Mutating a minibinder against holo-[acyl-carrier-protein] synthase

The target was holo-[acyl-carrier-protein] synthase from Alphaproteobacteria.

Target sequence: MCATVIGHGIDLVEIAELQRWVDDPRDPLIPRCFVQAELDEIGKGLDRIERLAGRFAAKEAVLKALGTGFGAGVAFTDVIIHRTHGAPPDVRLFGGAKKAAAERGIVGWKLSISHAGGMAMASALALGSDNQVGSSTT

Starting binder sequence: NEERRRAAEAAATRGLYAFKRFVFRQVPTLESLDAHLSKPIFQFVSREDLEVGLRDVDPEVAEEYRRRRAQ

Here is the predicted structure of the unmutated complex.
């Protein structure tokens, strides 16, 4: 089955940049951008910073693919990234992100996350149905 | 109402994220301050969040940033 690409987003996160935020326990950004369930899934090992960076990059890639402006009320916590061992990353949308996706005819996502050279990168493809992309007026 | 408040909080968080990334990647100087302050996303950065974003900036540059932002 052929899917239509409705949107595409890509983001890069420098791990050293994110490390500065994590090293300061009073920095509000991490707790504002992740729900506790995500933080629990990421865990506390030596690779925690790489996992955070990958999830940040994925959230931003999805937000870019949605094409919403910053005043549209779409939060990082509306974009939840899951990763099952051995499987590609997956995304679930909530709140304003879910509404925006539905209005654009987005029915699925393909995500990829990669790490190299002190960077995390994510790509997000927003997919519509193989027959119609939300171009019809109704 | 609560929907407006949640939207403002979402915009503020995205603004702080963008601000911190920009500061890290293009460290502000006295000569570059106006370019930093002109970016539309930074309208969403509160005074409290500005302090978070300026933590690693040269203290003299950070003070001038605060001064111009208050104008």
């Amino acid at each position: 089955m052929c899917a239509t690409v409705i949107g595409h987003g890509i983001d890069l996160v420098e791990i050293a940049e994110l490390q500065r935020w994590v090293d300061d326990p009073r920095d509000p950004l991490i707790p504002r951008c992740f729900v506790q369930a995500e933080l629990d899934e990421i865990g506390k090992g030596l690779d925690r910073i790489e996992r955070l960076a990958g999830r940040f990059a994925a959230k931003e890639a999805v937000l870019k693919a949605l094409g919403t402006g910053f005043g549209a009320g779409v939060a990082f916590t509306d974009v939840i990234i899951h990763r099952t061992h051995g499987a590609p990353p997956d995304v679930r949308l909530f709140g304003g992100a879910k509404k925006a996706a539905a209005e654009r005819g987005i029915v699925g996502w393909k995500l990829s996350i990669s790490h190299a050279g002190g960077m995390a990168m994510a790509s997000a493809l927003a997919l519509g149905s193989d027959n119609q992309v939300g171009s019809s007026t109704t | 109402n609560e929907e407006r408040r949640r939207a403002a909080e979402a915009a503020a968080t995205r603004g702080l994220y963008a601000f911190k990334r920009f500061v890290f990647r293009q460290v502000p100087t006295l000569e570059s301050l106006d370019a930093h302050l002109s970016k539309p996303i930074f309208q969403f950065v509160s005074r409290e969040d500005l302090e978070v974003g300026l933590r690693d900036v040269d203290p003299e540059v950070a003070e001038e940033y605060r001064r111009r932002r208050a104008q």

All structures were computed models of target and binder together, and all binding outcomes were predictions drawn from them rather than measurements.

1. Of the starting template and its R21N variant, the better predicted binder was the template, by far. On helix 1, binder R21 had formed a salt bridge with target D11, hydrogen-bonded to the backbone of target L12 and rested against target W21. The variant could not be placed reliably on the target. Asparagine is neutral and much shorter, so it probably could not replace those interactions.

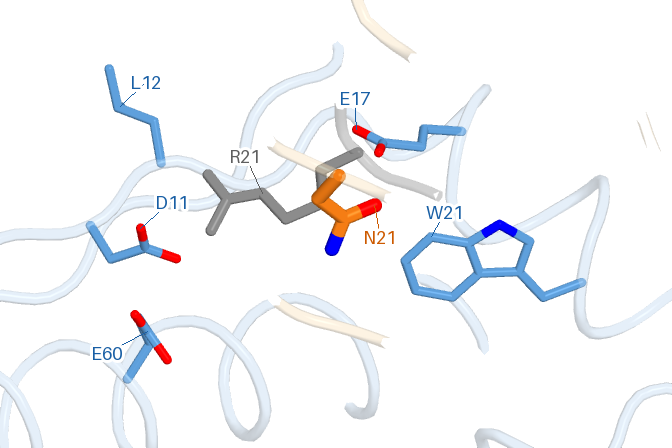
R21N laid onto the template's pose, with the old side chain gray, the new one orange, and target residues including D11, L12 and W21 blue. The close-ups each come from a single predicted structure, whose polar contacts are dashed; the text goes by what most predictions agree on, which may be fewer bonds.

2. As I read the prediction, T13F was a large loss for binding. Binder T13, on helix 1, had nestled against target R32 and F76, and with phenylalanine there the binding mode became uncertain. The likely reading was that a space suited to threonine could not take an aromatic ring.

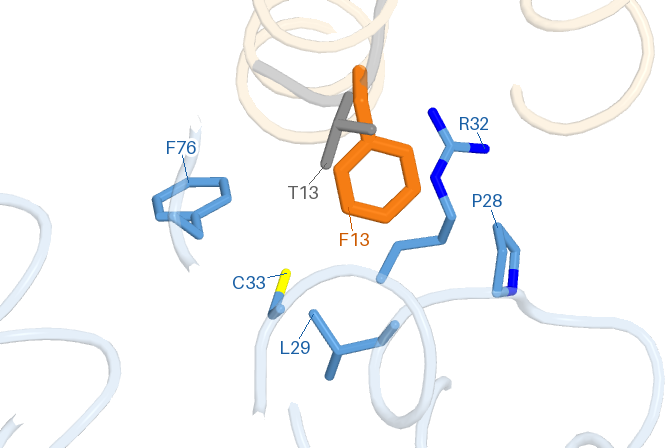
T13F with target L29, R32, C33 and F76.

3. Next came A7Y, A10Y, D49Q and R55I, which together badly hurt predicted binding. On helix 1, binder A7 had grazed target G73, and binder A10 had lain against target G73 and A75. On helix 4, binder D49 and R55 had formed salt bridges with target R32 and D24, respectively. No dependable complex emerged. Crowding by the tyrosines and loss of the charge pairs were both plausible causes, but could not be separated.

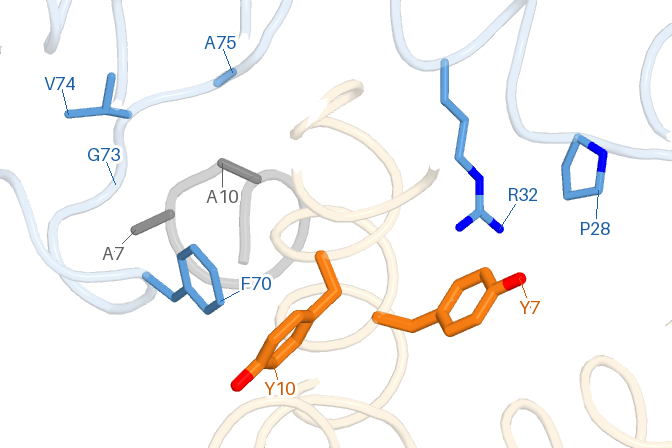
A10Y and A7Y laid onto the template's pose, with target G73, V74 and A75.

4. Between the template and the variant carrying R14W and A18R, the better predicted binder was the variant. On helix 1, binder R14 had touched target F70 and F76. Tryptophan kept those contacts, reached target E60 and L63, and hydrogen-bonded to the backbone of target V74. A broad ring with an NH donor seemed well suited to this largely hydrophobic patch. Binder R18 found no lasting partner, although its contribution was not tested separately. Binder A10 lost contact with target G73, and binder R21 with target W21. Both mutations entered the template.

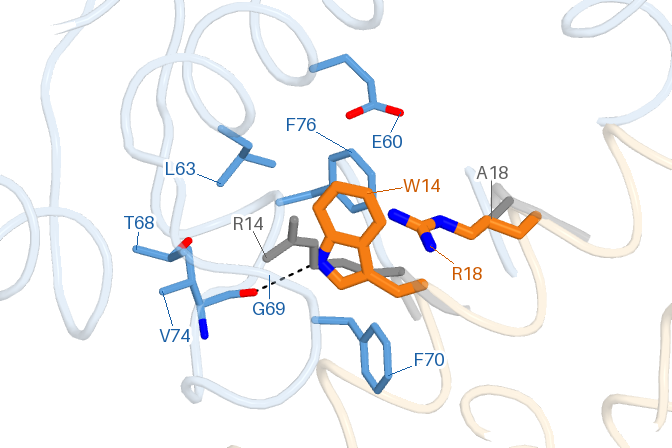
R14W and A18R with target E60, L63, F70, V74 and F76.

5. I saw the combination of A7T, T13F, F24K and V52Y as a large predicted loss. In the template, binder F24 on helix 1 had lain across target E14, A16, E17 and R20, while binder V52 on helix 4 had met target D27 and P28. The variant's placement was too uncertain to show new contacts. T13F had been damaging alone and might have sufficed here, so little could be concluded about the other mutations.

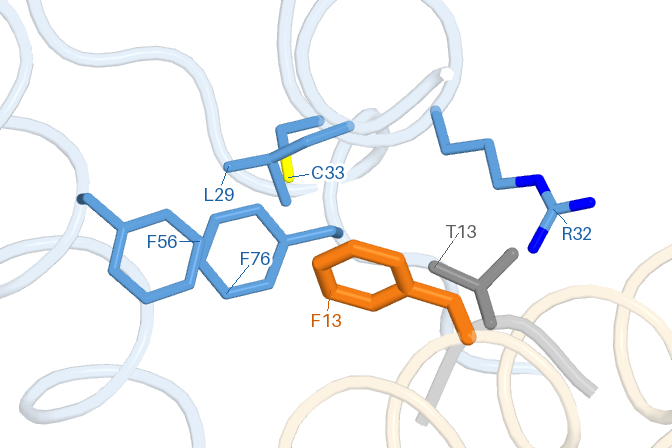
T13F with target L29, R32, F56 and F76.

6. Then there was D49W, which sharply weakened modelled binding. Binder D49 had paired with target R32, and the variant found no convincing position on the target. Tryptophan removed the negative charge and added considerable bulk, and either change could have been responsible.

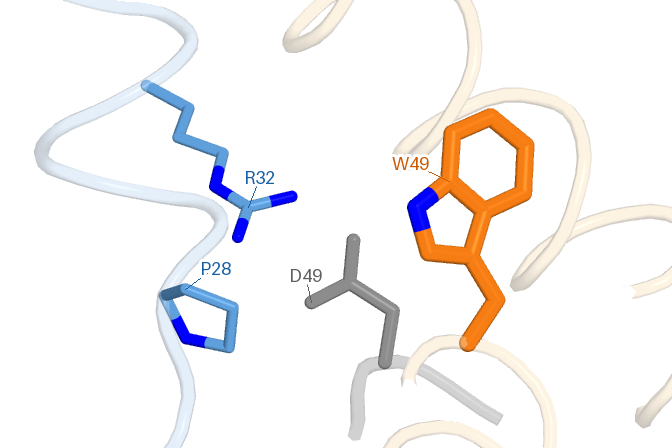
D49W laid onto the template's pose, with target P28 and R32.

7. Of the template and the variant with D49E and R55W, the template was predicted to bind far better. Binder R55 had paired with target D24 and leaned on target R26 despite their like charges. Tryptophan could not keep that salt bridge, while glutamate at binder position 49 kept its charge but might have been too long to pair well with target R32. Without a trustworthy complex, neither mutation could be singled out.

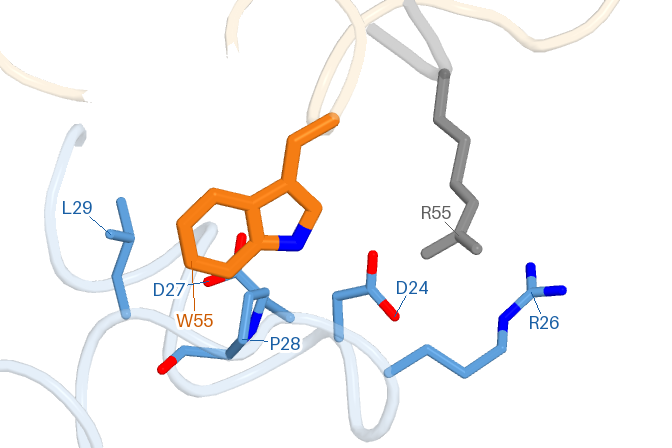
R55W laid onto the template's pose, with target D24, R26 and D27.

8. By my reading, R25V was a large loss for predicted binding. Binder R25, on helix 1, had hydrogen-bonded to the backbone of target L12 and formed a salt bridge with target E17. Valine made no persistent contact, the binder shifted, and its F24 came away from target A16. The arginine's reach and charge apparently helped to anchor this end of the helix.

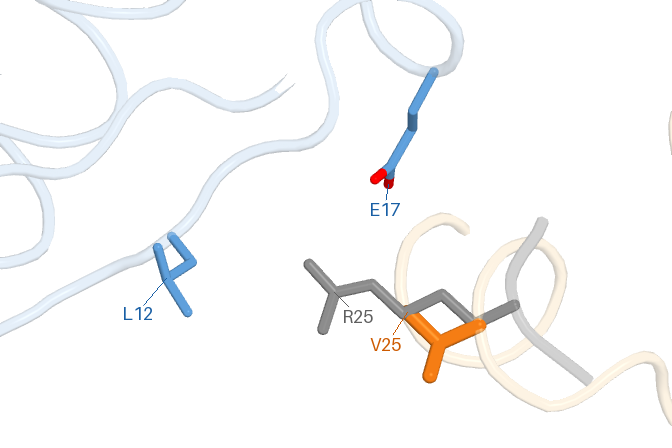
R25V with target L12 and E17.

9. I turned to I41Y with D49Y, a pair that greatly hurt computed binding. Binder I41, on helix 3, had rested against target F70, and binder D49 had paired with target R32. The variant had no well-defined binding mode. Like the earlier variants that replaced D49, it hinted that the aspartate mattered, although the tyrosine at position 41 might also have interfered.

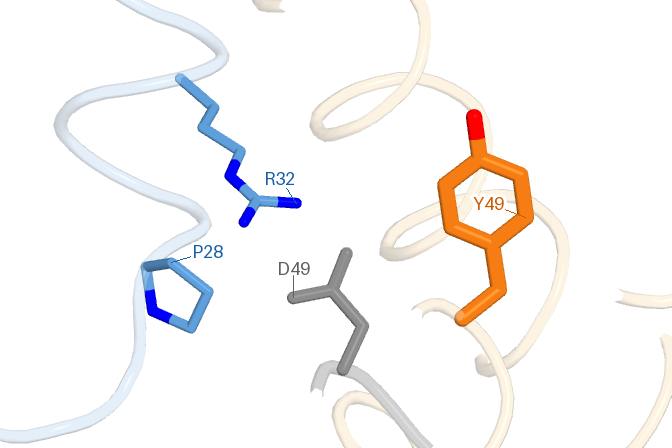
D49Y laid onto the template's pose, with target P28 and R32.

10. Between the template and the I41L variant, the prediction favored the variant. Leucine contacted target F70 just as isoleucine had, and the differences appeared elsewhere. Binder R18 now touched target F70, and binder R21 gained a salt bridge with target E60 while ceasing to lean on target E17. Binder Y17 lost its contact with target E60. Leucine's different branching may have let the neighboring side chains settle more favorably. I41L was carried forward.

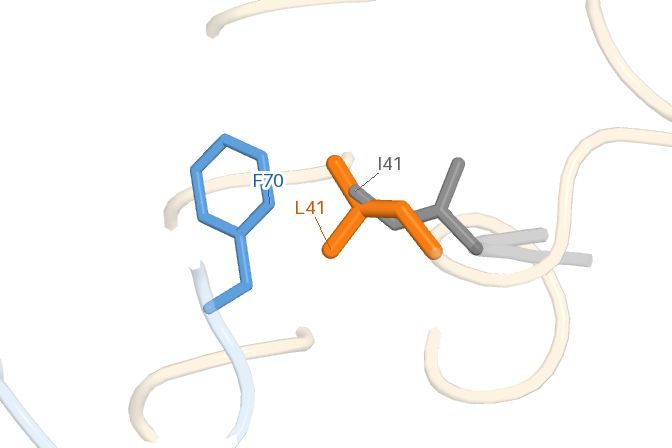
I41L with target F70.

11. The way I saw it, R47D was a large predicted loss. Neither side chain at this helix 4 position had a steady target partner, and binder R21 even regained contact with target E17 and W21. The contacts did not explain the result. Reversing the charge might have disturbed the binder's own fold or its longer-range electrostatics.

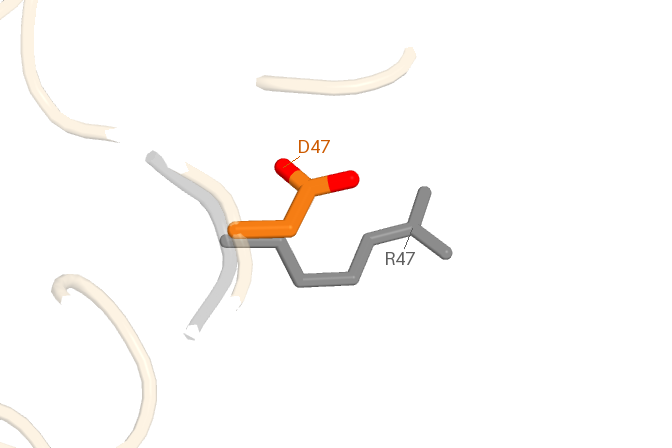
R47D, with no target residue near enough to be drawn.

12. Next were K20R and E64A, which left predicted binding about the same. On helix 1, arginine at binder position 20 reproduced lysine's salt bridge with target D27 and its contacts with target W21 and L29. Binder position 64, on helix 5, had no stable target contact before or after. Binder R21 traded its salt bridge with target E60 for one with target E17. The template was retained.

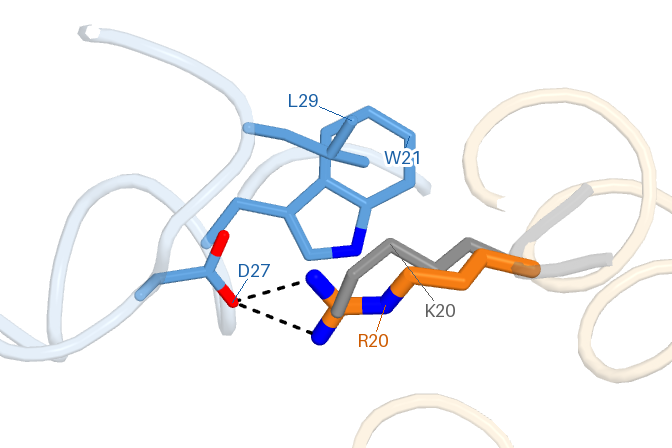
K20R with target W21, D27 and L29.

13. Of the template and the variant with K20R alone, neither was the clearly better predicted binder. The arginine kept target W21 and D27 but lost target L29. Binder R55 lost both its salt bridge with target D24 and its unfavorable proximity to target R26. Either long, positive side chain seemed adequate at position 20, and the template stayed unchanged.

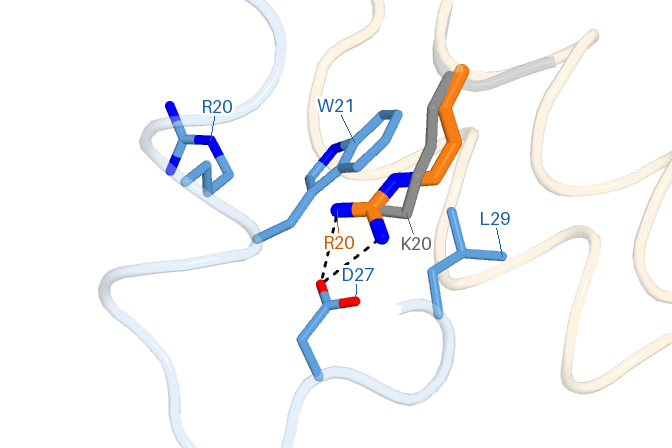
Binder K20R with target R20, W21, D27 and L29.

14. I read W14H as a loss for predicted binding. Histidine preserved the hydrogen bond to the backbone of target V74 and the contacts with target L63 and F76, but no longer reached target E60 or F70. Binder R21 also lost its salt bridge with target E60, and binder F24 its contact with target A16. This suggested that the hydrogen bond was not enough without tryptophan's larger surface.

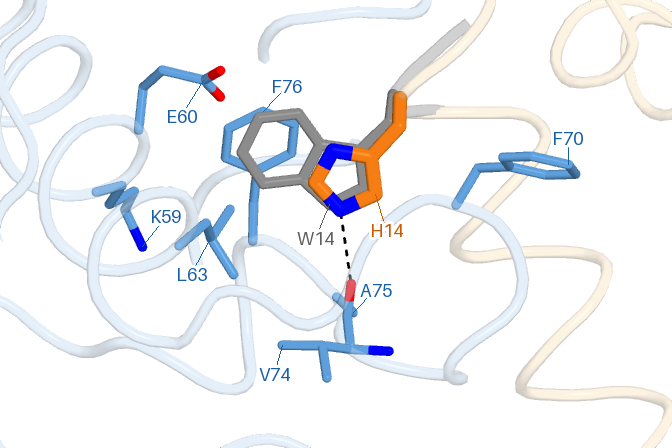
W14H with target E60, L63, F70, V74 and F76.

15. Then came W14Y with L41A, which hurt modelled binding. Tyrosine stayed against target F70 and F76 and hydrogen-bonded to target E60, but gave up target L63 and the backbone bond to target V74. Target E60 also gained a hydrogen bond from binder Y17 and lost a salt bridge with binder R18. Binder A41 still touched target F70. Both new side chains were smaller, so poorer coverage of the hydrophobic patch was a plausible cause, with neither mutation isolated.

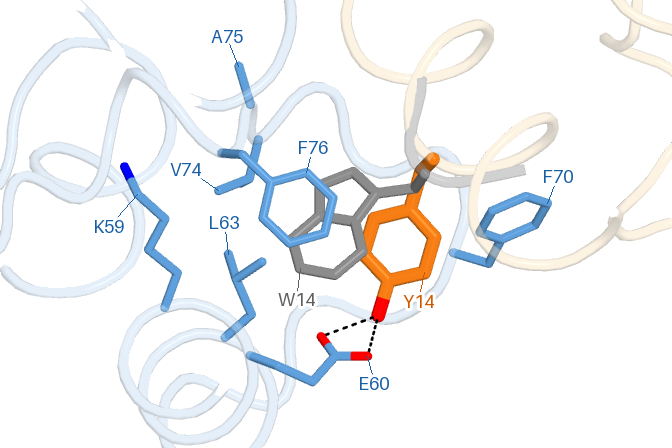
W14Y with target E60, L63, F70, V74 and F76.

16. Between the template and the variant carrying K20R, V27R, H36F and E64A, the better predicted binder was the variant. Binder R20 held target W21 and D27, though not target L29. Binder positions 27 (in a loop), 36 (helix 2) and 64 had no sustained target contact before or after. Binder R25 gained packing against target E17, and binder R55 no longer sat close to the like charge of target R26. K20R had made little difference alone or with E64A, which pointed toward V27R, H36F or the combination, perhaps acting through the binder's fold. All four mutations were kept.

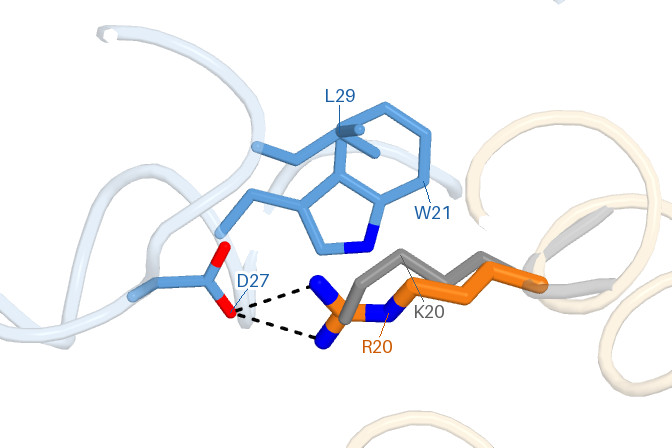
K20R with target W21, D27 and L29.

Variant 16 was the best design overall and was predicted to bind far better than the start. It carried R14W, A18R, K20R, V27R, H36F, I41L and E64A.

Final binder sequence: NEERRRAAEAAATWGLYRFRRFVFRQRPTLESLDAFLSKPLFQFVSREDLEVGLRDVDPEVAEAYRRRRAQ

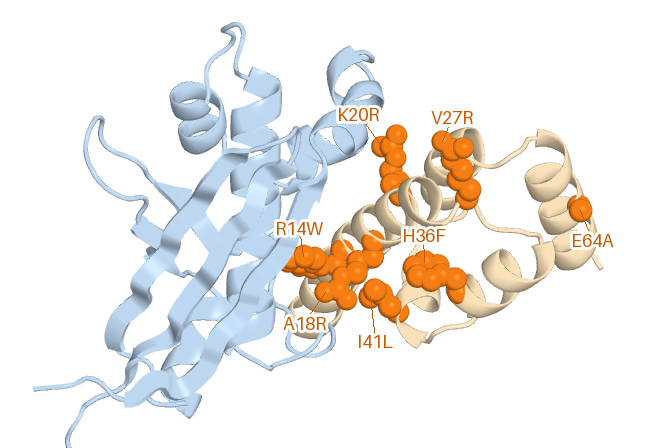
The whole final complex, with the target pale blue, the binder pale orange and the side chains that differ from the start as orange spheres.

The predictions favored an interface carried mainly by binder helix 1. Tryptophan at position 14 covered target L63, F70 and F76 and bonded to the backbone of target V74, with leucine at position 41 on helix 3 also meeting target F70. Binder Y17 lay against target W21, L29, F56 and F76, and binder F24 against target E14, A16 and E17, although neither aromatic was tested alone. Long, positive side chains matched the target's acids: binder R21 paired with target D11 and E60, binder R25 with target E17, binder R18 with target E60, and either lysine or arginine at position 20 with target D27. On helix 4, binder D49 and D56 paired with target R32 and R20, respectively.

The predictions also favored keeping binder T13 and R47, the latter for reasons the contacts did not reveal, and, less certainly, the alanines at positions 7 and 10. They disfavored short, neutral replacements at 21 and 25, smaller rings at 14, bulky aromatics at 13 and 49, and a reversed charge at 47.